# Shaping a nanobody against an RNase H domain protein

The target, an RNase H type-1 domain-containing protein from Lactobacillaceae: MIRLYCDAARQQHSGVSTAGAIVIVNKQQQQFKTTLGPLPDNHAAEFTALLWILQQLSLQDAMLTIYVDSKIVADSLNKQYAKHYQAYVDDIWLILNQVKFVSIEWISEKENLGAHHLALQMLHQKNKS

The starting binder, a 122-residue nanobody: QVQLVESGGGLVQAGGSLRLSCAASGSTSGLYRMGWYRQAPGKQRELVAVIFANGITRYADSVEGRSTISSDNAKNTVYLQLSSLKPEDTAVYYCNARLFFSLGDSSGQDYWGQGTQVTVSS

Predicted starting complex, target first:
């Protein structure tokens, strides 16, 4: 069972976005963070963060639970439909179709502080110059 | 700016094969997916095949078992091998590249080639 926590941070004036993720396998935690570049809104950043982290993992035949603190992201993925973000949903599901089992769960921001902090650390580093 | 250059289209008899290629150049550091779409006259553009940077591939049902998408070791060129071609495969085939983020030009996150005609005669 792989447990994945994912979040993004986005600077409103520039659109510069970053991602943070925590991946737990057999009670061992691995932390990820990256820049994502400029994105048009917070939802695009959150979808992009998830798309990025899923490509960092070995998911063939995996048992996967995904935790995100955006209800729109979670709902869109569970419905496999998003009026304004369908391209993200489609690409994420192309990747997820390789897994044995996936659950996508909406959680509170308080429950996602680790991923959020990683995204903010990366955003702070990006602005440092 | 990303530029996509397609090649390999043409006229082929039913049952034949073609190999399409697409080279991407320019600002490709955020590229996470390349693929092929096609559009027949009077129809909407439809997916044919995609390949992700991590090697995952996906095919439309209409070409599954008859097509193979691959990339070379340089990672900015993708190929579509089409076999057992049918007249229904006649279309303009477009290469697509998608990036994680917009480069700030009019293309957004998706870049498209000019298209290459594939015509399958019976």
């Amino acid at each position: 069972m792989i447990r994945l926590y994912c979040d993004a941070a986005r600077q409103q004036h520039s659109g510069v976005s970053t991602a943070g993720a925590i991946v737990i396998v057999n009670k061992q935690q691995q932390q990820f963070k990256t820049t994502l570049g400029p994105l048009p809104d917070n939802h695009a950043a959150e979808f992009t963060a998830l798309l990025w982290i899923l490509q960092q993992l070995s998911l063939q035949d995996a048992m996967l639970t995904i935790y995100v603190d955006s209800k729109i992201v979670a709902d869109s993925l569970n419905k496999q439909y998003a009026k304004h973000y369908q391209a993200y949903v489609d690409d994420i599901w192309l990747i997820l179709n390789q897994v044995k089992f996936v659950s996508i769960e909406w959680i509170s921001e308080k429950e996602n502080l680790g991923a959020h902090h990683l995204a903010l650390q990366m955003l702070h580093q990006k602005n440092k110059s | 700016q990303v530029q996509l250059v397609e090649s390999g289209g043409g006229l082929v008899q039913a049952g034949g094969s073609l190999r399409l290629s697409c080279a991407a150049s320019g600002s490709t550091s955020g590229l996470y997916r390349m693929g092929w779409y096609r559009q027949a006259p009077g129809k909407q553009r439809e997916l044919v095949a995609v390949i992700f940077a991590n090697g995952i591939t996906r095919y439309a049902d209409s070409v599954e078992g008859r097509s193979t998408i691959s990339s070379d070791n340089a990672k900015n060129t993708v190929y579509l091998q089409l076999s057992s071609l049918k007249p229904e495969d006649t279309a303009v085939y477009y290469c697509n590249a998608r990036l994680f983020f917009s480069l700030g030009d009019s293309s957004g996150q998706d870049y498209w080639g000019q298209g290459t005609q594939v015509t399958v005669s019976s």

The site spans the target helices bearing Thr48 to Gln56 and Ala87 to Gln98, along with the stretch from Leu36 to Asp41 and a loop at His84 and Tyr85. Initially, binder Arg33 and Arg98 form salt bridges with target Asp91, CDR2 lies against the helices, and CDR3 reaches target Leu36 through Leu39. Numbering runs sequentially along each chain and follows no antibody scheme.

Every structure and binding outcome here is computed, with no measurement behind it. Each variant is made from the running best and compared with it.

## CDR1, CDR3 and the helix at target Thr48

Would Y32P with F100T be a step backward for this binder?

Prediction: Yes, binding worsens greatly. In the starting design, CDR1 Tyr32 touches target Leu51 and hydrogen-bonds to Asp91, while CDR3 Phe100 rests on target Thr48, Leu51 and Trp52. The variant cannot be placed reliably on the target. Proline may distort CDR1, and threonine may be too small and polar to replace the phenyl ring.

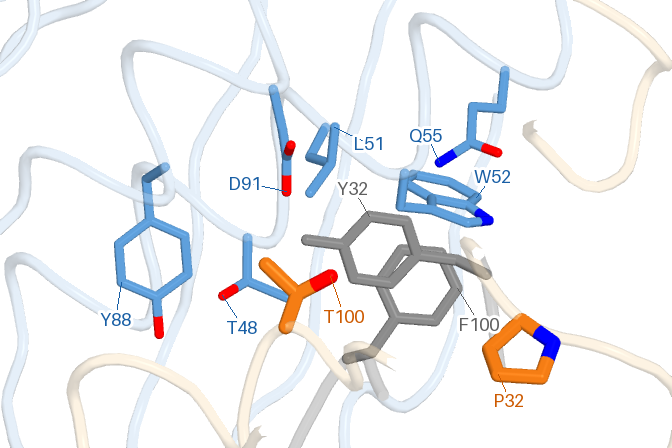
Y32P and F100T laid onto the earlier pose, with old side chains gray, new ones orange, and target residues including Leu51, Trp52 and Asp91 blue. Throughout, dashed lines are the polar contacts of just the one model drawn; the discussion ignores those that don't recur across predictions.

What verdict would you give N54L, F100Y and S106P together?

Prediction: Favourable; binding goes up, and this becomes the running best. In CDR2, Leu54 extends asparagine's contact with target Gln55 to Gln56. Binder Tyr100 keeps target Thr48 and hydrogen-bonds to Gln55, while CDR3 Pro106 grazes the target loops, where serine had no lasting contact. The pose shifts, and binder Arg58 gains a hydrogen bond to the target Leu94 backbone, so no single mutation can take the credit.

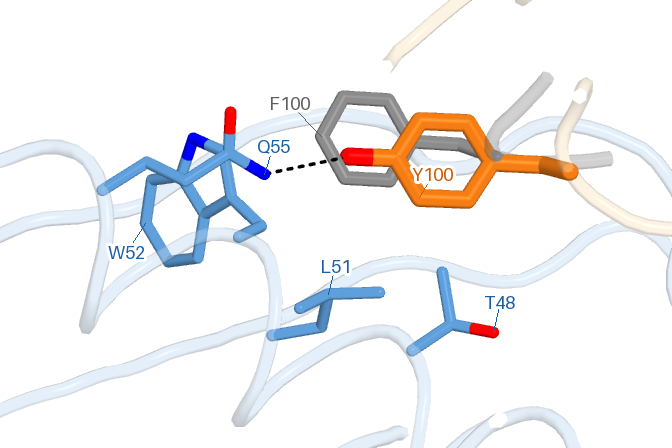
F100Y beside target Thr48, Leu51, Trp52 and Gln55.

Assuming the R98I, F101E variant were built, would it beat the running best?

Prediction: Probably not; it would fall far short. These CDR3 mutations remove Arg98's salt bridge to target Asp91 and Phe101's packing against target Pro40, Ala44 and Tyr88. No dependable complex emerges. Losing a positive charge while adding a negative one plausibly suits this aspartate-bearing surface poorly.

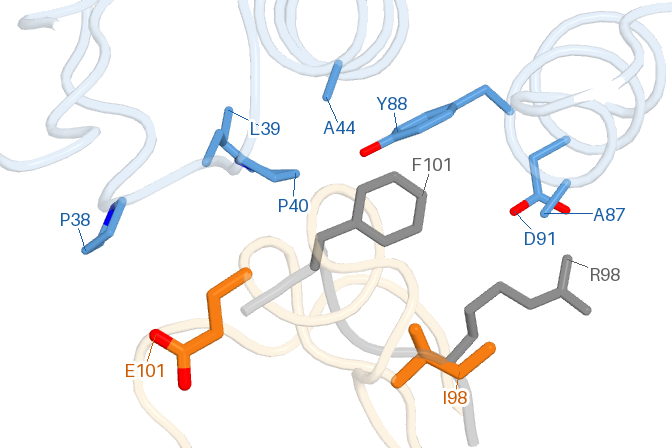
R98I and F101E with target Pro40, Ala44, Tyr88 and Asp91.

## CDR2 and the stretch around target Pro38

What do F52Y and L103Y do to binding?

Prediction: They impair it. CDR2 Phe52 lies against target Gln55, Asp91, Leu94 and Ile95; tyrosine adds a hydrogen bond to Asp91 but gives up Leu94. In CDR3, Tyr103 loses leucine's hold on target Pro38 and Leu39. A hydroxyl must shed water to enter an interface, and the new bond may not repay that cost.

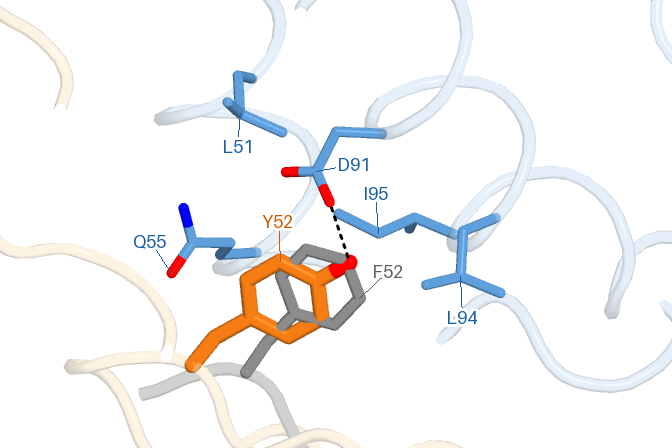
F52Y among target Gln55, Asp91, Leu94 and Ile95.

How do L54P and F101W affect affinity for the target?

Prediction: They leave it about the same, and the running best stands. Binder Pro54 keeps target Gln55 but loses Gln56. Binder Trp101 meets target Leu36 and Gly37 in place of Pro40, Ala44 and Tyr88, perhaps exchanging one patch for another of similar worth.

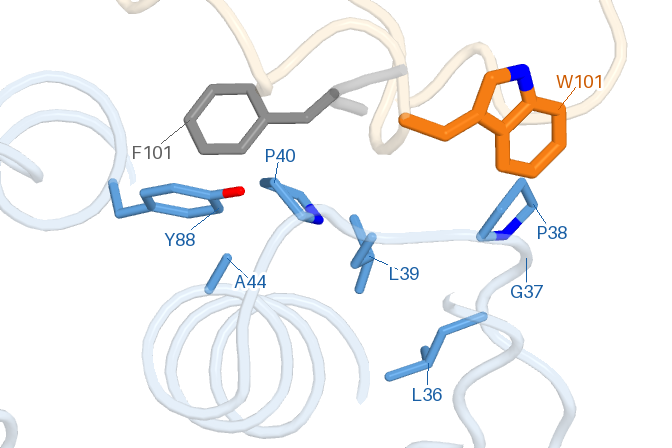
F101W with target Leu36, Gly37, Pro40 and Tyr88.

Would F101T with L103E set the binder back?

Prediction: No, binding takes a step forward, and both mutations are kept. Binder Thr101 only brushes target Leu39 and Pro40, and Glu103 gives up leucine's packing. Elsewhere, binder Arg98, Tyr100 and Ser107 settle against target Ala87, Tyr88 and Tyr85, respectively. Shedding hydrophobic bulk may let CDR3 seat itself better on that side.

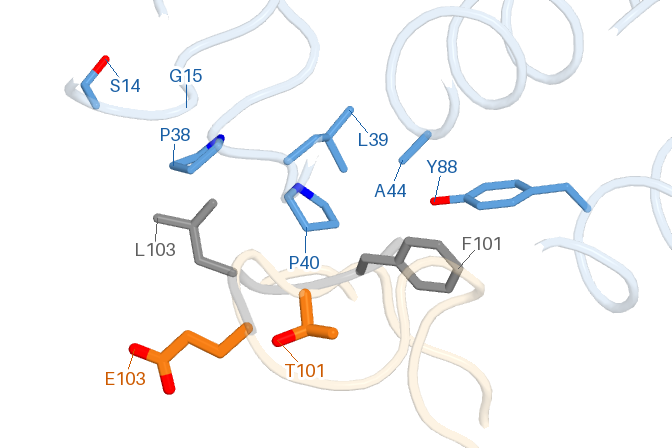
F101T and L103E near target Pro38, Leu39 and Pro40.

## From target His84 to Gln98

What is your verdict on R58M with R98W?

Prediction: Unfavourable; binding drops sharply. CDR2 Arg58 touches target Leu94 and Gln98 and hydrogen-bonds to the Leu94 backbone, while binder Arg98 pairs with target Asp91. Methionine cannot donate that hydrogen bond and tryptophan has no charge, which may be why no credible pose is found.

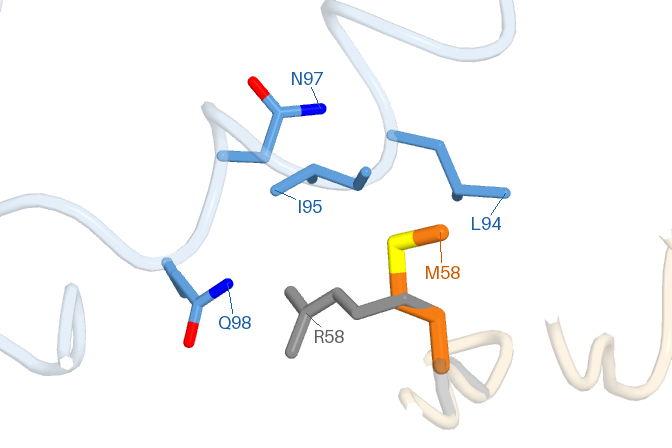
R58M laid onto the earlier pose, beside target Leu94, Ile95, Asn97 and Gln98.

If built, would the D105K, S107D variant outbind the running best?

Prediction: Probably not; it would trail badly. In CDR3, Asp105 only skims target His84, but Ser107 hydrogen-bonds to the backbone of target His84, Tyr85 and Gln86. The variant's placement is uncertain. An aspartate pressed toward backbone carbonyls could be repelled, though the lysine may also contribute.

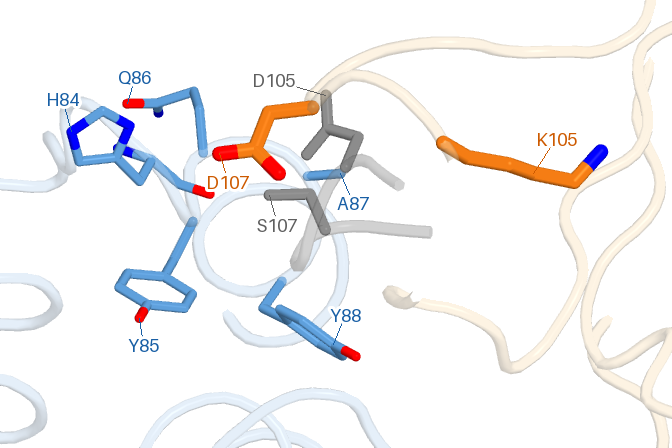
D105K and S107D laid onto the earlier pose, along target His84 through Tyr88.

Can you explain what D105P and S107G do to binding?

Prediction: They enhance it, and both carry forward. Binder Pro105 loses aspartate's faint contact, while Gly107 replaces serine's network with a backbone-to-backbone hydrogen bond to target His84. Binder Tyr100 leaves target Thr48 to bond with Asp91 and the Ala87 backbone, and binder Tyr32 releases Asp91. Rigid proline and flexible glycine may together allow a better-fitting turn.

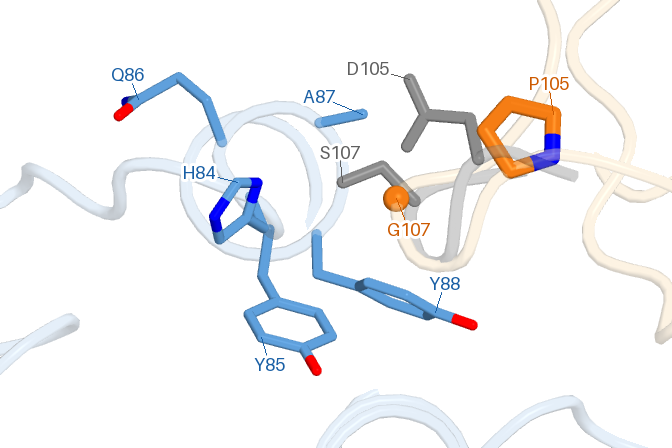
D105P and S107G by target His84, Tyr85 and Ala87.

What happens to affinity with F52S and R98K?

Prediction: It falls steeply. The variant finds no convincing pose. Serine is too small to reproduce binder Phe52's packing against target Leu94 and Ile95. Lysine keeps binder Arg98's charge but lacks the forked guanidinium that suits a carboxylate like target Asp91. Either loss could be responsible.

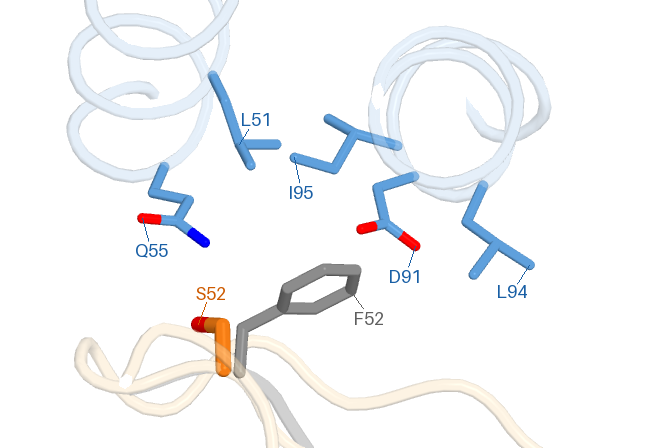
F52S facing target Gln55, Asp91, Leu94 and Ile95.

## Around target Gln55 and Tyr88

Would L54A with P106S be a step backward?

Prediction: Yes, binding worsens by a wide margin. Binder Ala54 still touches target Gln55 but loses its backbone hydrogen bond there, and binder Ser106 merely grazes target Tyr85, where proline packed. Binder Arg98 and Tyr100 both leave target Ala87. A looser CDR3 may outweigh the contacts regained elsewhere, such as binder Tyr32's with target Asp91.

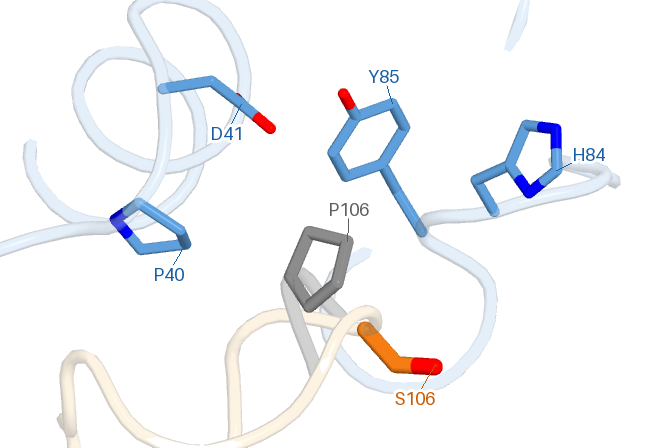
P106S near target Pro40, Asp41, His84 and Tyr85.

How would you judge R33K with Y100F?

Prediction: Unfavourable; binding goes down. CDR1 Lys33 preserves the salt bridge to target Asp91. Binder Phe100 trades tyrosine's hydrogen bonds to target Ala87 and Asp91 for packing against Leu39, Thr48 and Leu51. Lysine may be a poorer partner for the aspartate, but the contacts do not settle the cause.

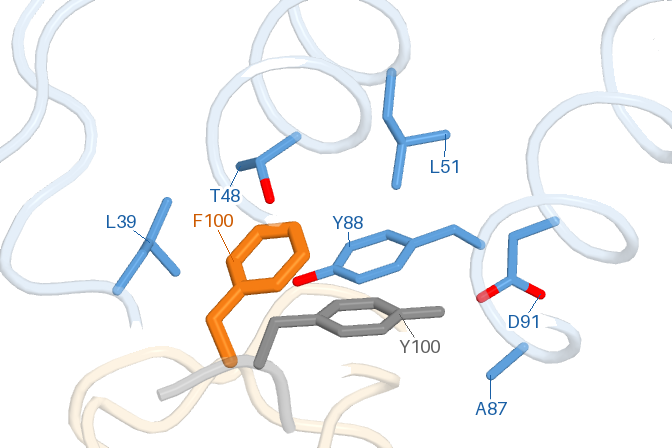
Y100F among target Leu39, Thr48, Leu51, Tyr88 and Asp91.

Would a variant carrying Y32F, L54V and I56K beat the running best?

Prediction: Probably not; its binding would fall short. Binder Phe32 meets target Leu51 and Gln55, where tyrosine had no stable contact, while binder Val54 loses the backbone bond to Gln55. In CDR2, Lys56 swaps isoleucine's packing against Gln55 for hydrogen bonds to the backbone of target Leu54 and Leu57. The cost of partly burying a charge might outweigh these gains.

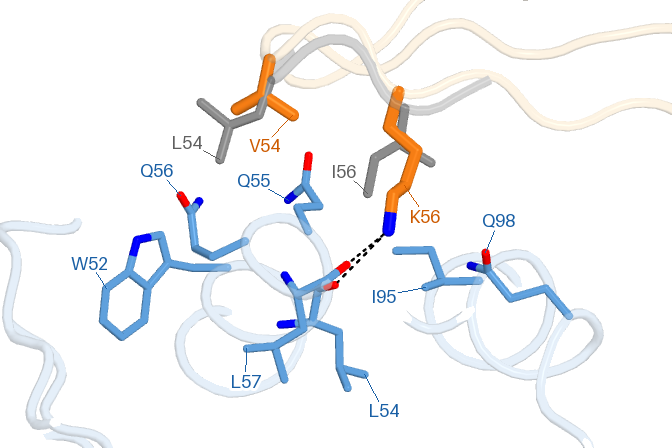
L54V and I56K beside target Leu54, Gln55 and Leu57.

## CDR3 and CDR1 between target Leu39 and Asp91

What effect do S102N and G108L have on binding?

Prediction: They strengthen it, giving a new running best. Binder Asn102 stays against target Pro38 and Leu39 without serine's backbone bond to Pro38. Binder Leu108 covers target Ala87 and Tyr88, where glycine made no lasting contact, and the backbone of binder Pro106 bonds to Tyr88. Binder Tyr100 returns to target Thr48. The added hydrophobic burial plausibly helps, although neither mutation is tested alone.

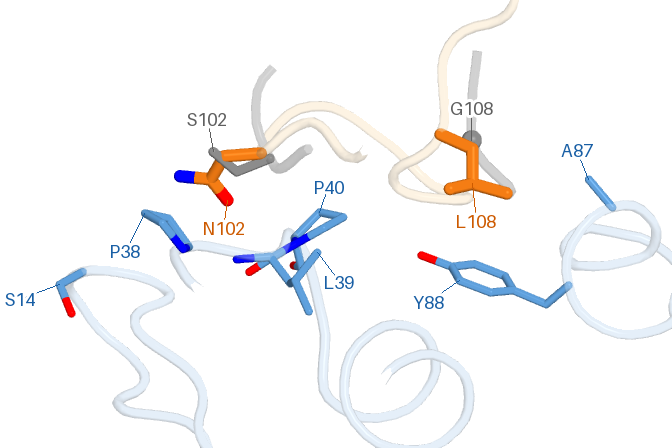
S102N and G108L with target Pro38, Leu39, Ala87 and Tyr88.

What do Y32V and Y100L do to affinity?

Prediction: They raise it, and both are retained. Binder Val32 scarcely reaches target Leu51 and Asp91, giving up tyrosine's packing and hydrogen bond. Binder Leu100 keeps target Thr48 and exchanges Tyr88 for Leu39, while binder Leu54 recovers its backbone bond to target Gln55. Smaller aliphatic side chains may let the loops fit more comfortably.

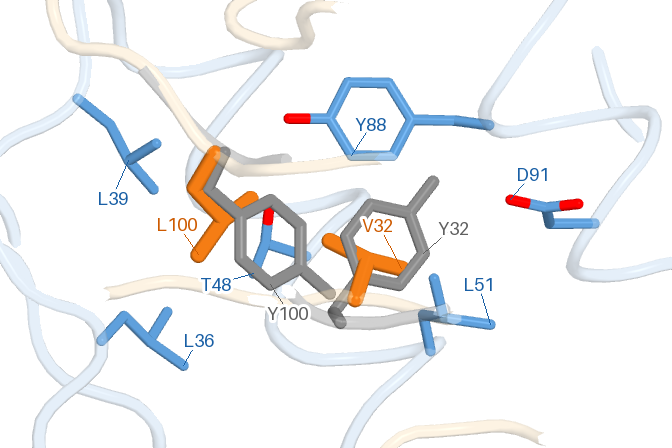
Y32V and Y100L near target Leu39, Thr48, Leu51 and Asp91.

Would R33S, G104T and P106Y move this binder backward?

Prediction: Yes, binding weakens. Binder Ser33 cannot keep arginine's salt bridge to target Asp91. CDR3 Thr104, like glycine, only skims target Pro40, and binder Tyr106 lies on target His84 and Tyr85 but loses the backbone bond to Tyr88. The missing charge and the loss of proline's rigidity are both plausible causes.

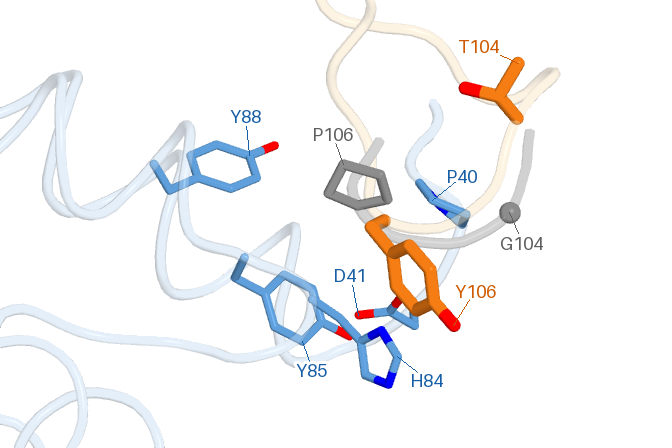
G104T and P106Y by target Pro40, His84, Tyr85 and Tyr88.

What verdict do T101Y, G104D and P105S earn?

Prediction: Unfavourable; binding declines. Binder Tyr101 remains as marginal as threonine, and Asp104 loses glycine's light touch on target Pro40. Binder Ser105 gives up the packing that Pro105 by now makes against target Tyr85, and binder Asn102 loses a hydrogen bond to the target Leu39 backbone. Replacing glycine and proline may unsettle the turn.

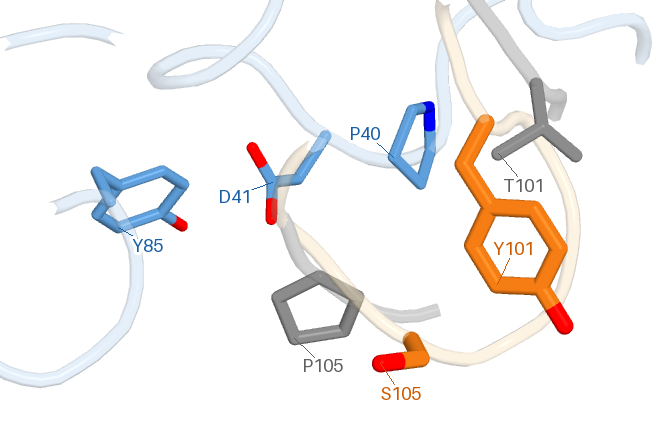
T101Y and P105S near target Pro40, Asp41 and Tyr85.

## The whole interface

The overall best design carries Y32V, N54L, F100L, F101T, S102N, L103E, D105P, S106P, S107G and G108L. It is predicted to bind far better than the start, with a confidently modelled interface.

Its sequence: QVQLVESGGGLVQAGGSLRLSCAASGSTSGLVRMGWYRQAPGKQRELVAVIFALGITRYADSVEGRSTISSDNAKNTVYLQLSSLKPEDTAVYYCNARLLTNEGPPGLQDYWGQGTQVTVSS

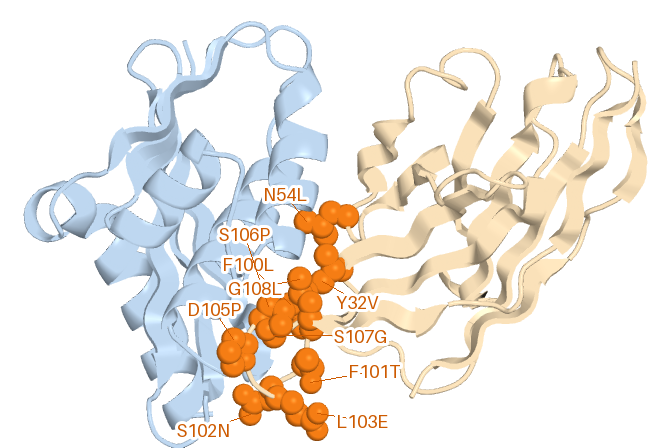
The final complex, with the target pale blue, the binder pale orange, and side chains that differ from the start shown as orange spheres.

The predictions favour arginines at binder positions 33 and 98, paired with target Asp91. In CDR2 they favour Phe52 against target Leu94 and Ile95, Leu54 and Ile56 against target Gln55, and Arg58 reaching the target Leu94 backbone.

In CDR3 they favour leucine at 100 against target Leu39 and Thr48, Asn102 beside target Pro38 and Leu39, and leucine at 108 over target Ala87 and Tyr88. Binder Pro105, Pro106 and Gly107 suit the turn beside target Tyr85, while positions 101 and 103 can be polar and position 32 needs no ring.

The predictions argue against replacing the interface arginines, even with lysine, making binder position 52 polar, removing the CDR3 prolines, or placing aspartate at 107. Each of these mutations comes with others in its variant, so its individual cost remains an inference.